# Mutating an antibody against a mouse LCCL domain

Our target was the LCCL domain of mouse cysteine-rich secretory protein LCCL domain-containing 2: TETAVDCHATVAQLCPFEKPATHCPRIQCPARCGEEPSYWAPVYGTNIYADTSSICKAAVHAGVIVDEVGGYADVMPVDKKKSYVGSLRNGVQSESLNTPQNGN

Our starting binder was this antibody Fv: VH: EVQLVQSGAEVKKPGSSVKVSCKASGGTYRDIVDSWVRQAPGQGLEWMGGIIPSLGRTNYAQKFQGRVTITADESTSTAYMELSSLRSEDTAVYYCARVAEDEEGTLEISWGQGTLVTVSS VL: NFMLTQPHSVSESPGKTVTISCTRSSGNIGINPVYWYQQRPGSAPTTVIYRNSNRPSGVPDRFSGSIDSSSNSASLTISGLKTEDEADYYCQSNDSSISLVVFGGGTKLTVL

Backbone model:
Amino acid sequence: TETAVDCHATVAQLCPFEKPATHCPRIQCPARCGEEPSYWAPVYGTNIYADTSSICKAAVHAGVIVDEVGGYADVMPVDKKKSYVGSLRNGVQSESLNTPQNGN
Amino acid sequence: EVQLVQSGAEVKKPGSSVKVSCKASGGTYRDIVDSWVRQAPGQGLEWMGGIIPSLGRTNYAQKFQGRVTITADESTSTAYMELSSLRSEDTAVYYCARVAEDEEGTLEISWGQGTLVTVSS
Amino acid sequence: NFMLTQPHSVSESPGKTVTISCTRSSGNIGINPVYWYQQRPGSAPTTVIYRNSNRPSGVPDRFSGSIDSSSNSASLTISGLKTEDEADYYCQSNDSSISLVVFGGGTKLTVL
Repeated sequence: TETAVDCHATVAQLCPFEKPATHCPRIQCPARCGEEPSYWAPVYGTNIYADTSSICKAAVHAGVIVDEVGGYADVMPVDKKKSYVGSLRNGVQSESLNTPQNGN
Repeated sequence: EVQLVQSGAEVKKPGSSVKVSCKASGGTYRDIVDSWVRQAPGQGLEWMGGIIPSLGRTNYAQKFQGRVTITADESTSTAYMELSSLRSEDTAVYYCARVAEDEEGTLEISWGQGTLVTVSS
Repeated sequence: NFMLTQPHSVSESPGKTVTISCTRSSGNIGINPVYWYQQRPGSAPTTVIYRNSNRPSGVPDRFSGSIDSSSNSASLTISGLKTEDEADYYCQSNDSSISLVVFGGGTKLTVL
């Protein structure tokens, strides 16, 4: 199954943190999510992203989709990291983040 | 170091429209979002809407949908907010605010000085 | 759609520490970044905290921000209170999925 989203959807919204994250739907991303300001579509990390990141903008950052056309991204939930290191990739600036206490 | 300078105070009659400008100056910034926030006398801050100037894309609070129009002119670094069908309860100070990233990726949020709009007969 | 609830007022003596809470009504507080603004009487707001805990340049380090998942709230903490800190304080967050901005109702801080 596939779930179409806008440029602002996050893993936390689709696969809530307290829910066992065994299956997240395949995500259909619109074109040009890399153009979204970080105010609306933040991305935290590089290659592994905080679950508060925009899925589709992170997919552009990671190179999973080409920004001009969009595409599909498969979300693989992983254990929450203590910190995430930001970088500039594929035209997207991601931010560094230290995670809050008691996060999963 | 973004500075936001707004147009001057206005006195308007019910049923009319007002257009407030907000000129930005200083620095080179990216990922710009301009917002408009108002504050009625003795009340809190109320978001009206915003614009991504590079895209021309707007978002409006439902309360103002149909009455507010937000535009931007990148060539003059100026945003505009127009509120139509004015009522006495629209009397407020109207602020513009800019969220932007500097060259180092630091998020900066700057506020204009405010524009008093008084709606009275 | 969520609301941010702040106490109407708080007060504390100079030199002491005050904490202003900001409780999110639905959804997790950690999903969207929280911002804090100071507004002195007759003045435009200024930003004191962005993205939960970051201070803009020029904001004293006695201002700090945090979030707490267990109470579903954000907090602005001001230590070493000075009389100049007397102001209204607003929290703000976003519902980024629909590009909406949400402000708390504001808290009047009195320094006695």

I'll mark heavy-chain residues H: and light-chain residues L:, leaving target residues bare. Numbering is sequential along each chain. Every structure was computed, and every effect came from comparing predicted interfaces, so nothing was measured.

Let's begin with the site, which centered on the target loop from E36 to W40. H:V33 and H:I52 rested against P37, and H:R57 formed a salt bridge with E36. The rings of Y39 and W40 met CDR-L3, including L:N94 and L:V101. On one flank, L:R51 and H:E101 approached E95; on another, CDR-L1 lay near the helical residues A12 and Q13.

## H:E101Q and L:S99I

The first mutant we modeled combined H:E101Q with L:S99I, and it appeared to leave binding unaffected. In CDR-H3, glutamine removed a negative charge near E95, kept the hydrogen bond to S38 and reached the Q93 backbone. In CDR-L3, isoleucine added H8 to serine's contact with W40. However, L:N94 lost its hydrogen bonds to Y39, perhaps offsetting those gains. Neither mutation was kept.

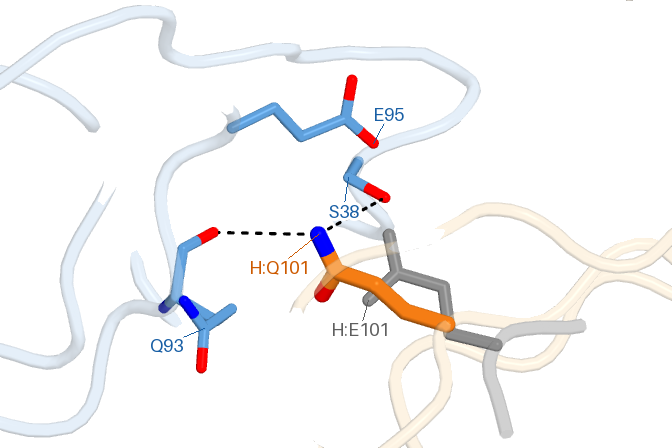
H:E101Q is shown beside S38, Q93 and E95, with the old side chain gray, the new one orange and target residues blue. Only one of the repeated predictions is pictured each time, with dashes for its possible hydrogen bonds; the description keeps to bonds found in a majority of the models.

## L:I31Y and L:S99I

In our computational screen, L:I31Y with L:S99I was predicted to leave binding about unchanged. L:I31, in CDR-L1, had only grazed the target, whereas tyrosine leaned on A12 and hydrogen-bonded to its backbone. L:I99 met W40, as serine had. Again L:N94 gave up some contact with Y39, and we stayed with the starting design.

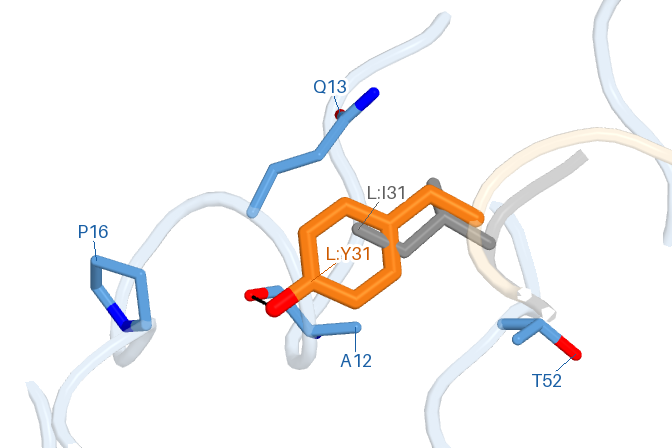
L:I31Y is shown with A12, Q13, P16 and T52.

## L:N94K

Versus the best design so far, the L:N94K mutant was predicted to be the weaker binder. Asparagine had hydrogen-bonded to both the backbone and side chain of Y39. An amide can donate and accept such bonds while lysine only donates, but no reliable pose emerged to test that explanation. The mutant was dropped.

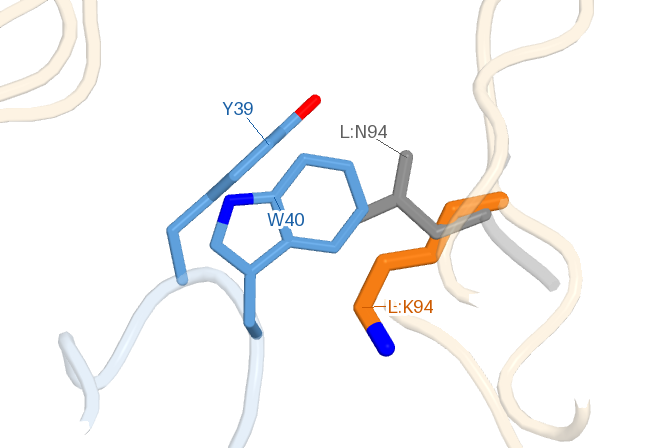
L:N94K is shown with Y39 and W40.

## L:R51N

With L:R51N, the antibody ranked below the best design so far in predicted binding. This CDR-L2 arginine had supplied a salt bridge to E95 and a hydrogen bond to S38. The mutant's placement was uncertain, but short, neutral asparagine presumably lacked the reach and charge for that job. Arginine stayed.

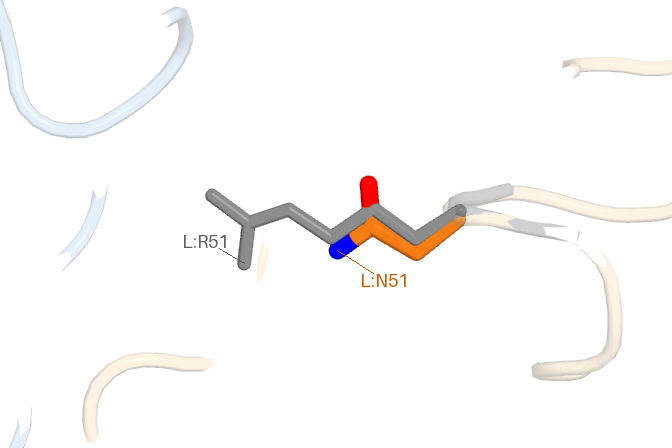
L:R51N is shown with the old binder laid onto the new pose and no target residue close enough to draw.

## H:V99I, L:I31Y and L:N94K

Next we modeled H:V99I, L:I31Y and L:N94K, which together appeared to leave binding much as it was. H:I99, in CDR-H3, lay against Y39 as valine had, and L:Y31 found the A12 backbone. Lysine lost the hydrogen bond to the Y39 side chain but kept the backbone one, lying along Y39 and W40. Its companions may have compensated for it, but the combination was not adopted.

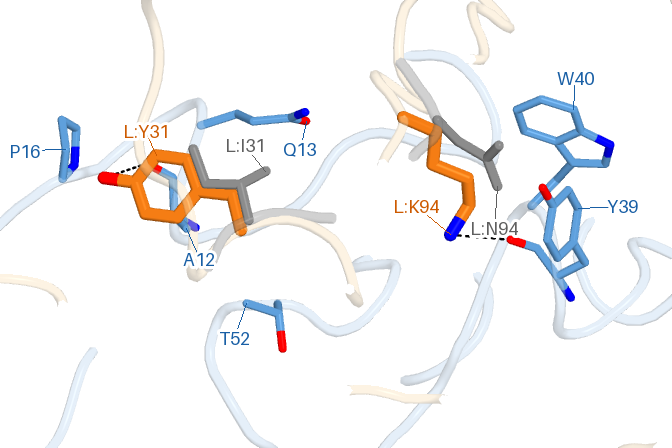
L:N94K and L:I31Y are shown with A12, Q13, P16, Y39, W40 and T52.

## L:I31T

The screen predicted essentially unchanged binding for L:I31T. Threonine settled against Q13, which isoleucine had only brushed, but the pose shifted and L:R51 let go of S38 and E95. The contacts did not explain why that cost so little. The starting design remained our reference.

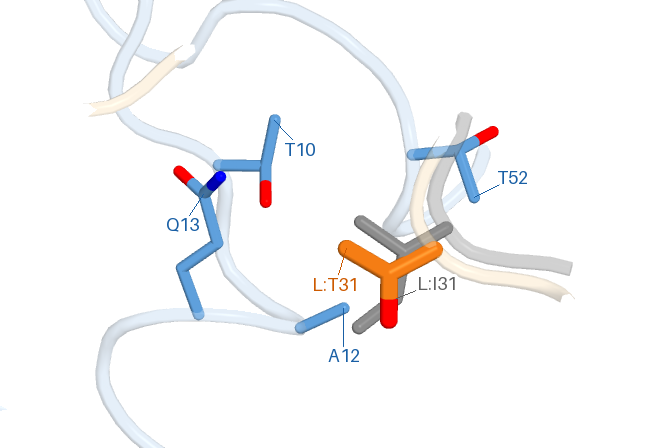
L:I31T is shown with T10, A12, Q13 and T52.

## H:D31F, L:I31Y and L:S97K

Against the best design so far, the mutant with H:D31F, L:I31Y and L:S97K was expected to be a far weaker binder. It could not be placed reliably and was discarded. H:D31, in CDR-H1, had touched P37 and hydrogen-bonded to the S38 backbone, a bond the phenylalanine side chain cannot make. L:S97 had only skimmed D6, H8 and Q13. Since tyrosine had been tolerated before, I would suspect the other mutations, without choosing between them.

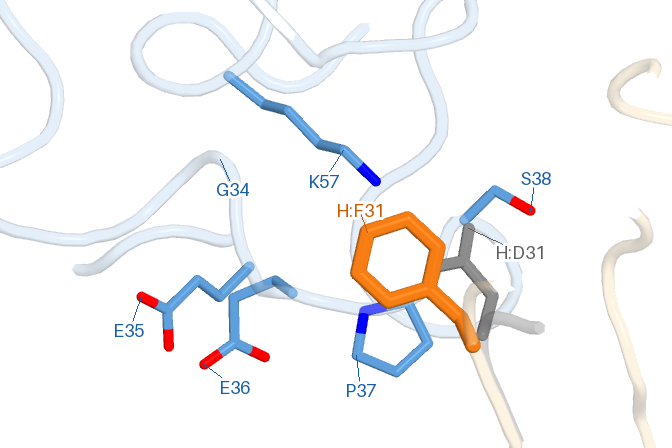
H:D31F is shown with G34, E35, E36, P37, S38 and K57.

## H:V99I, H:E101Q and L:N94K

With H:V99I, H:E101Q and L:N94K, predicted binding rose above that of the best design so far, and all three were carried forward. H:I99 still met Y39, L:K94 held the Y39 backbone, and H:Q101 gained a bond to the Q93 backbone.

Notice that this differed from the fifth mutant by having H:Q101 and lacking L:Y31. Relieving repulsion near E95 plausibly helped, but the first mutant did that without gaining, so any benefit seemed to depend on the accompanying mutations.

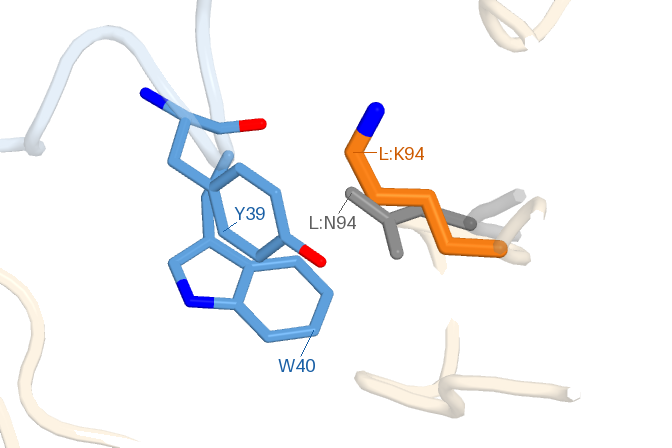
L:N94K is shown beside Y39 and W40.

## H:D31N, L:G30L and L:K94F

Here we modeled H:D31N, L:G30L and L:K94F, and they appeared to impair binding severely. H:D31 had by now formed a salt bridge with K57, which asparagine could not preserve. Phenylalanine could not replace lysine's hydrogen bond to Y39, and leucine added bulk near T52. Without a trustworthy pose, any of these could have been responsible. None was kept.

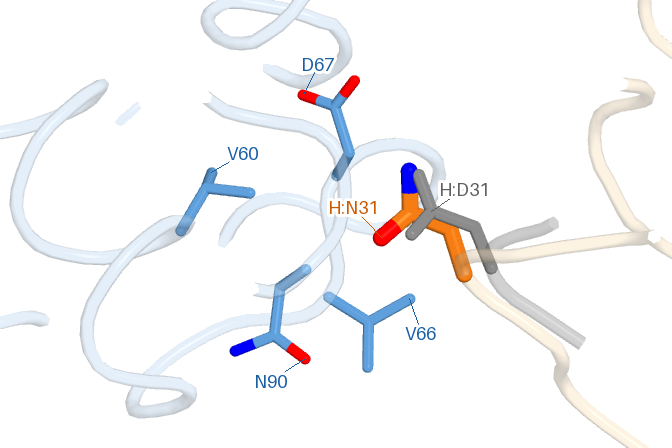
H:D31N is shown with V60, V66, D67 and N90, the old binder laid onto the new pose.

## L:I31Y and L:S99I, revisited

This time in the screen, L:I31Y with L:S99I was predicted to strengthen binding, and both were retained. Tyrosine preserved the contacts that isoleucine had acquired with A12 and Q13 and added a hydrogen bond to the A12 backbone. L:I99, larger and more hydrophobic than serine, reached H8 as well as W40. Remember that this pair had earlier made no difference, when L:N94 lost its bond to the Y39 backbone. L:K94 kept that bond, which may explain the contrast.

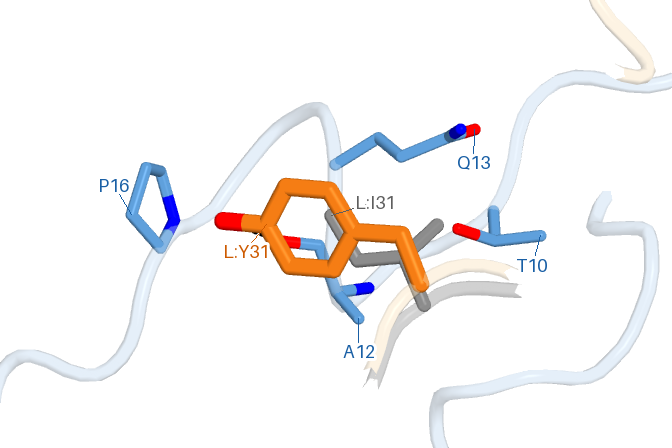
L:I31Y is shown with T10, A12, Q13 and P16.

## H:L55S, H:E104L and L:I99K

Compared with the best design so far, the H:L55S, H:E104L and L:I99K mutant was computed to be the weaker binder. Serine in CDR-H2 gave up leucine's contact with E35, and H:L104 found no stable partner where glutamate had skirted Q93 and S94. L:K99 traded H8 for a salt bridge with E36, while heavy-chain hydrogen bonds to S38 disappeared. The new charge pair apparently could not cover the losses, and the mutant was set aside.

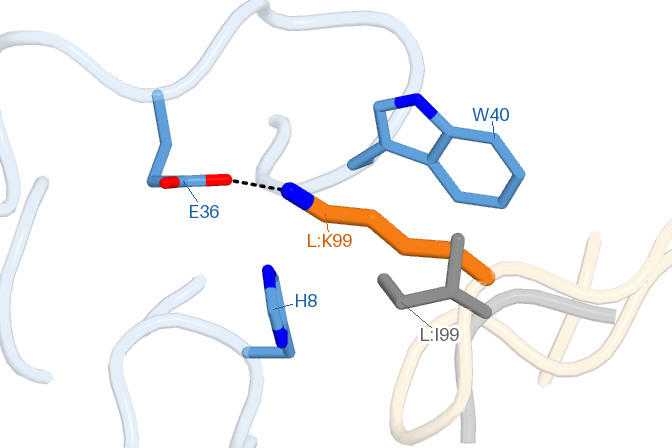
L:I99K is shown with H8, E36 and W40.

## H:G105E and L:I99Y

With H:G105E and L:I99Y, the antibody ranked alongside the best design so far in predicted binding. Where glycine had hardly reached the target, glutamate hydrogen-bonded to Q93 and S96. Tyrosine kept isoleucine's packing and added bonds to H8 and E36. But H:D31 lost its links to K57 and the S38 backbone, possibly canceling the benefit. Neither mutation went forward.

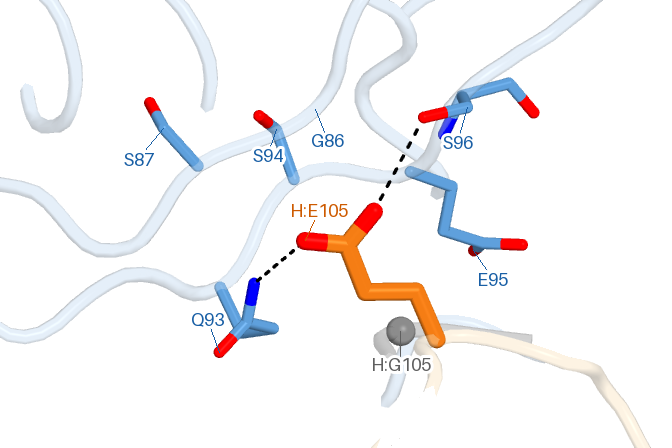
H:G105E is shown with G86, S87, Q93, S94, E95 and S96.

## L:K94L and L:I99G

We then modeled L:K94L with L:I99G, which appeared to impair binding greatly. No dependable pose emerged, so we can only reason from the old contacts. Leucine's side chain could not hydrogen-bond to Y39, and glycine had no side chain to lay against H8 and W40. The pair probably loosened the hold of CDR-L3 on these rings, and it was rejected.

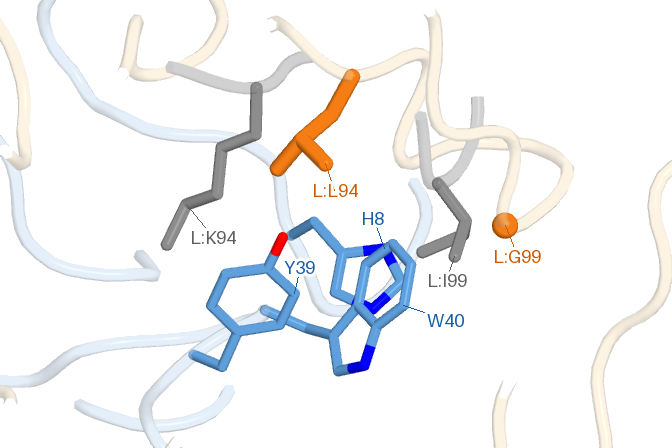
L:K94L and L:I99G are shown with H8, Y39 and W40.

## H:T106S

In the screen, H:T106S was predicted to leave binding about the same. Threonine and serine both made only glancing contact with E95, so the methyl group at this CDR-H3 position probably mattered little. Threonine remained.

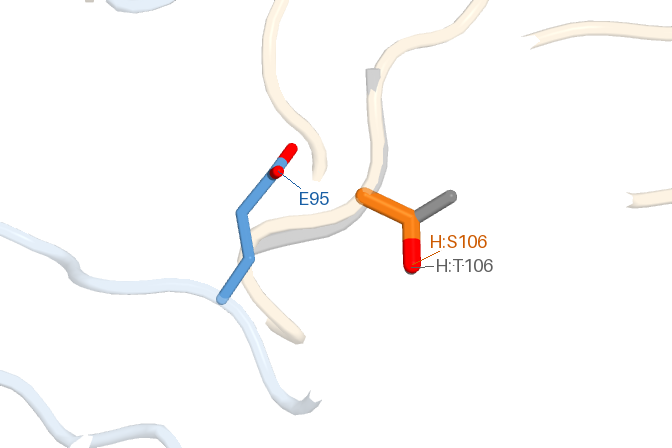
H:T106S is shown with E95.

## H:L55R, L:Y31G and L:L100Y

Versus the best design so far, the H:L55R, L:Y31G and L:L100Y mutant was predicted to bind far more weakly. Arginine exchanged leucine's packing against E35 for a salt bridge with E36, but came near the target's positive R32. Glycine abandoned A12 and Q13, while L:Y100, like leucine, scarcely met W40. Lost packing and charge repulsion may both have contributed, and nothing was kept.

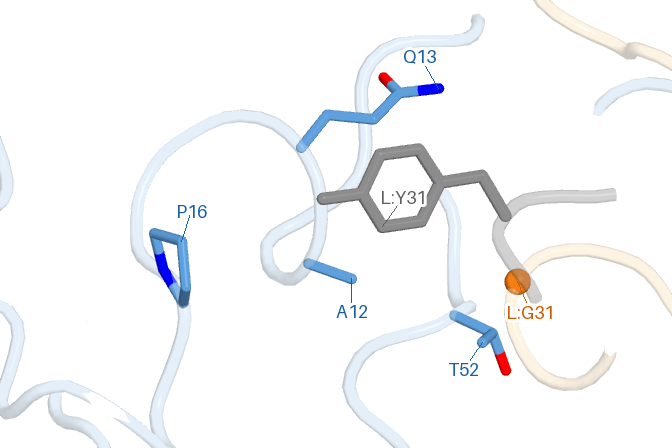
L:Y31G is shown with A12, Q13, P16 and T52.

## L:P33D

With L:P33D, the antibody ranked slightly above the best design so far in predicted binding, and the mutation was kept. This CDR-L1 proline had made no lasting target contact, and aspartate merely brushed Y44. The effect may have been indirect, since L:R51 regained hydrogen bonds to Y44 and the S38 backbone, although H:L107 lost contact with S38 and Y39.

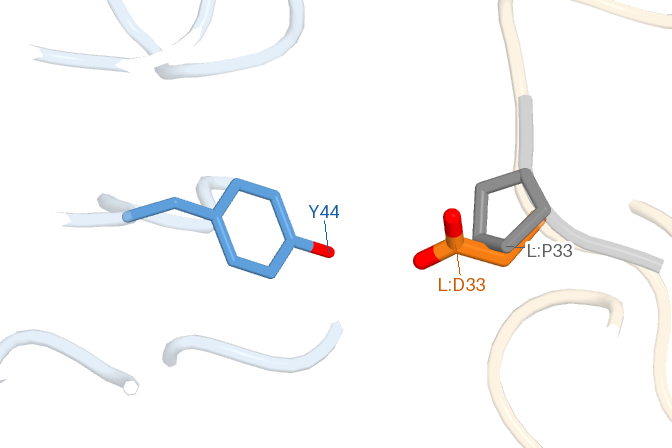
L:P33D is shown with Y44.

## The design with H:V99I, H:E101Q, L:I31Y, L:P33D, L:N94K and L:S99I

That brought us to the best design overall: VH: EVQLVQSGAEVKKPGSSVKVSCKASGGTYRDIVDSWVRQAPGQGLEWMGGIIPSLGRTNYAQKFQGRVTITADESTSTAYMELSSLRSEDTAVYYCARIAQDEEGTLEISWGQGTLVTVSS VL: NFMLTQPHSVSESPGKTVTISCTRSSGNIGYNDVYWYQQRPGSAPTTVIYRNSNRPSGVPDRFSGSIDSSSNSASLTISGLKTEDEADYYCQSKDSSIILVVFGGGTKLTVL

It was predicted to bind far better than the start, with moderate confidence in the modeled interface.

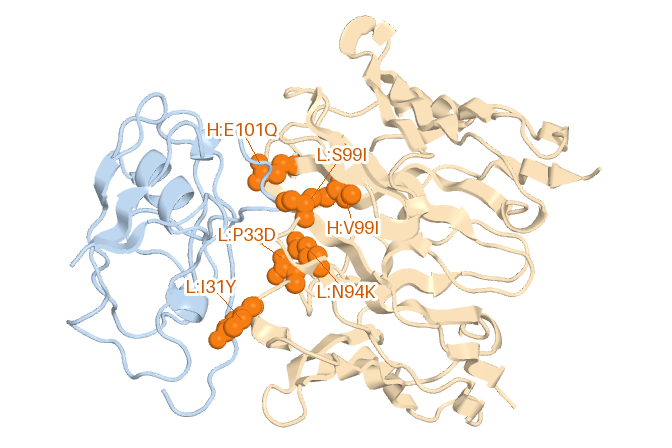
The whole final complex is shown with the target pale blue, the binder pale orange and side chains that differ from the start as orange spheres.

So what did this target want? The predictions favored enclosing P37, Y39 and W40 with hydrophobic side chains, including H:V33, H:I52, H:I99, L:I99 and L:V101, while L:Q92 and L:K94 hydrogen-bonded to Y39. Around that core, they favored complementary charges: L:R51 for E95, H:R57 for E36 and H:D31 for K57. On the flanks, they favored neutral H:Q101 by Q93, aromatic L:Y31 by A12 and Q13 and, slightly, L:D33 near Y44. Several choices depended on context, especially L:K94, which was unfavorable alone.

The predictions argued against swapping L:R51 for a short neutral residue. They also disfavored combinations that replaced H:D31 or H:L55, made L:K94 hydrophobic, or cut L:Y31 or L:I99 to glycine. New polar contacts brought no predicted gain when H:D31 lost its hold on the S38 backbone, so the designs to favor were those that kept the central loop engaged.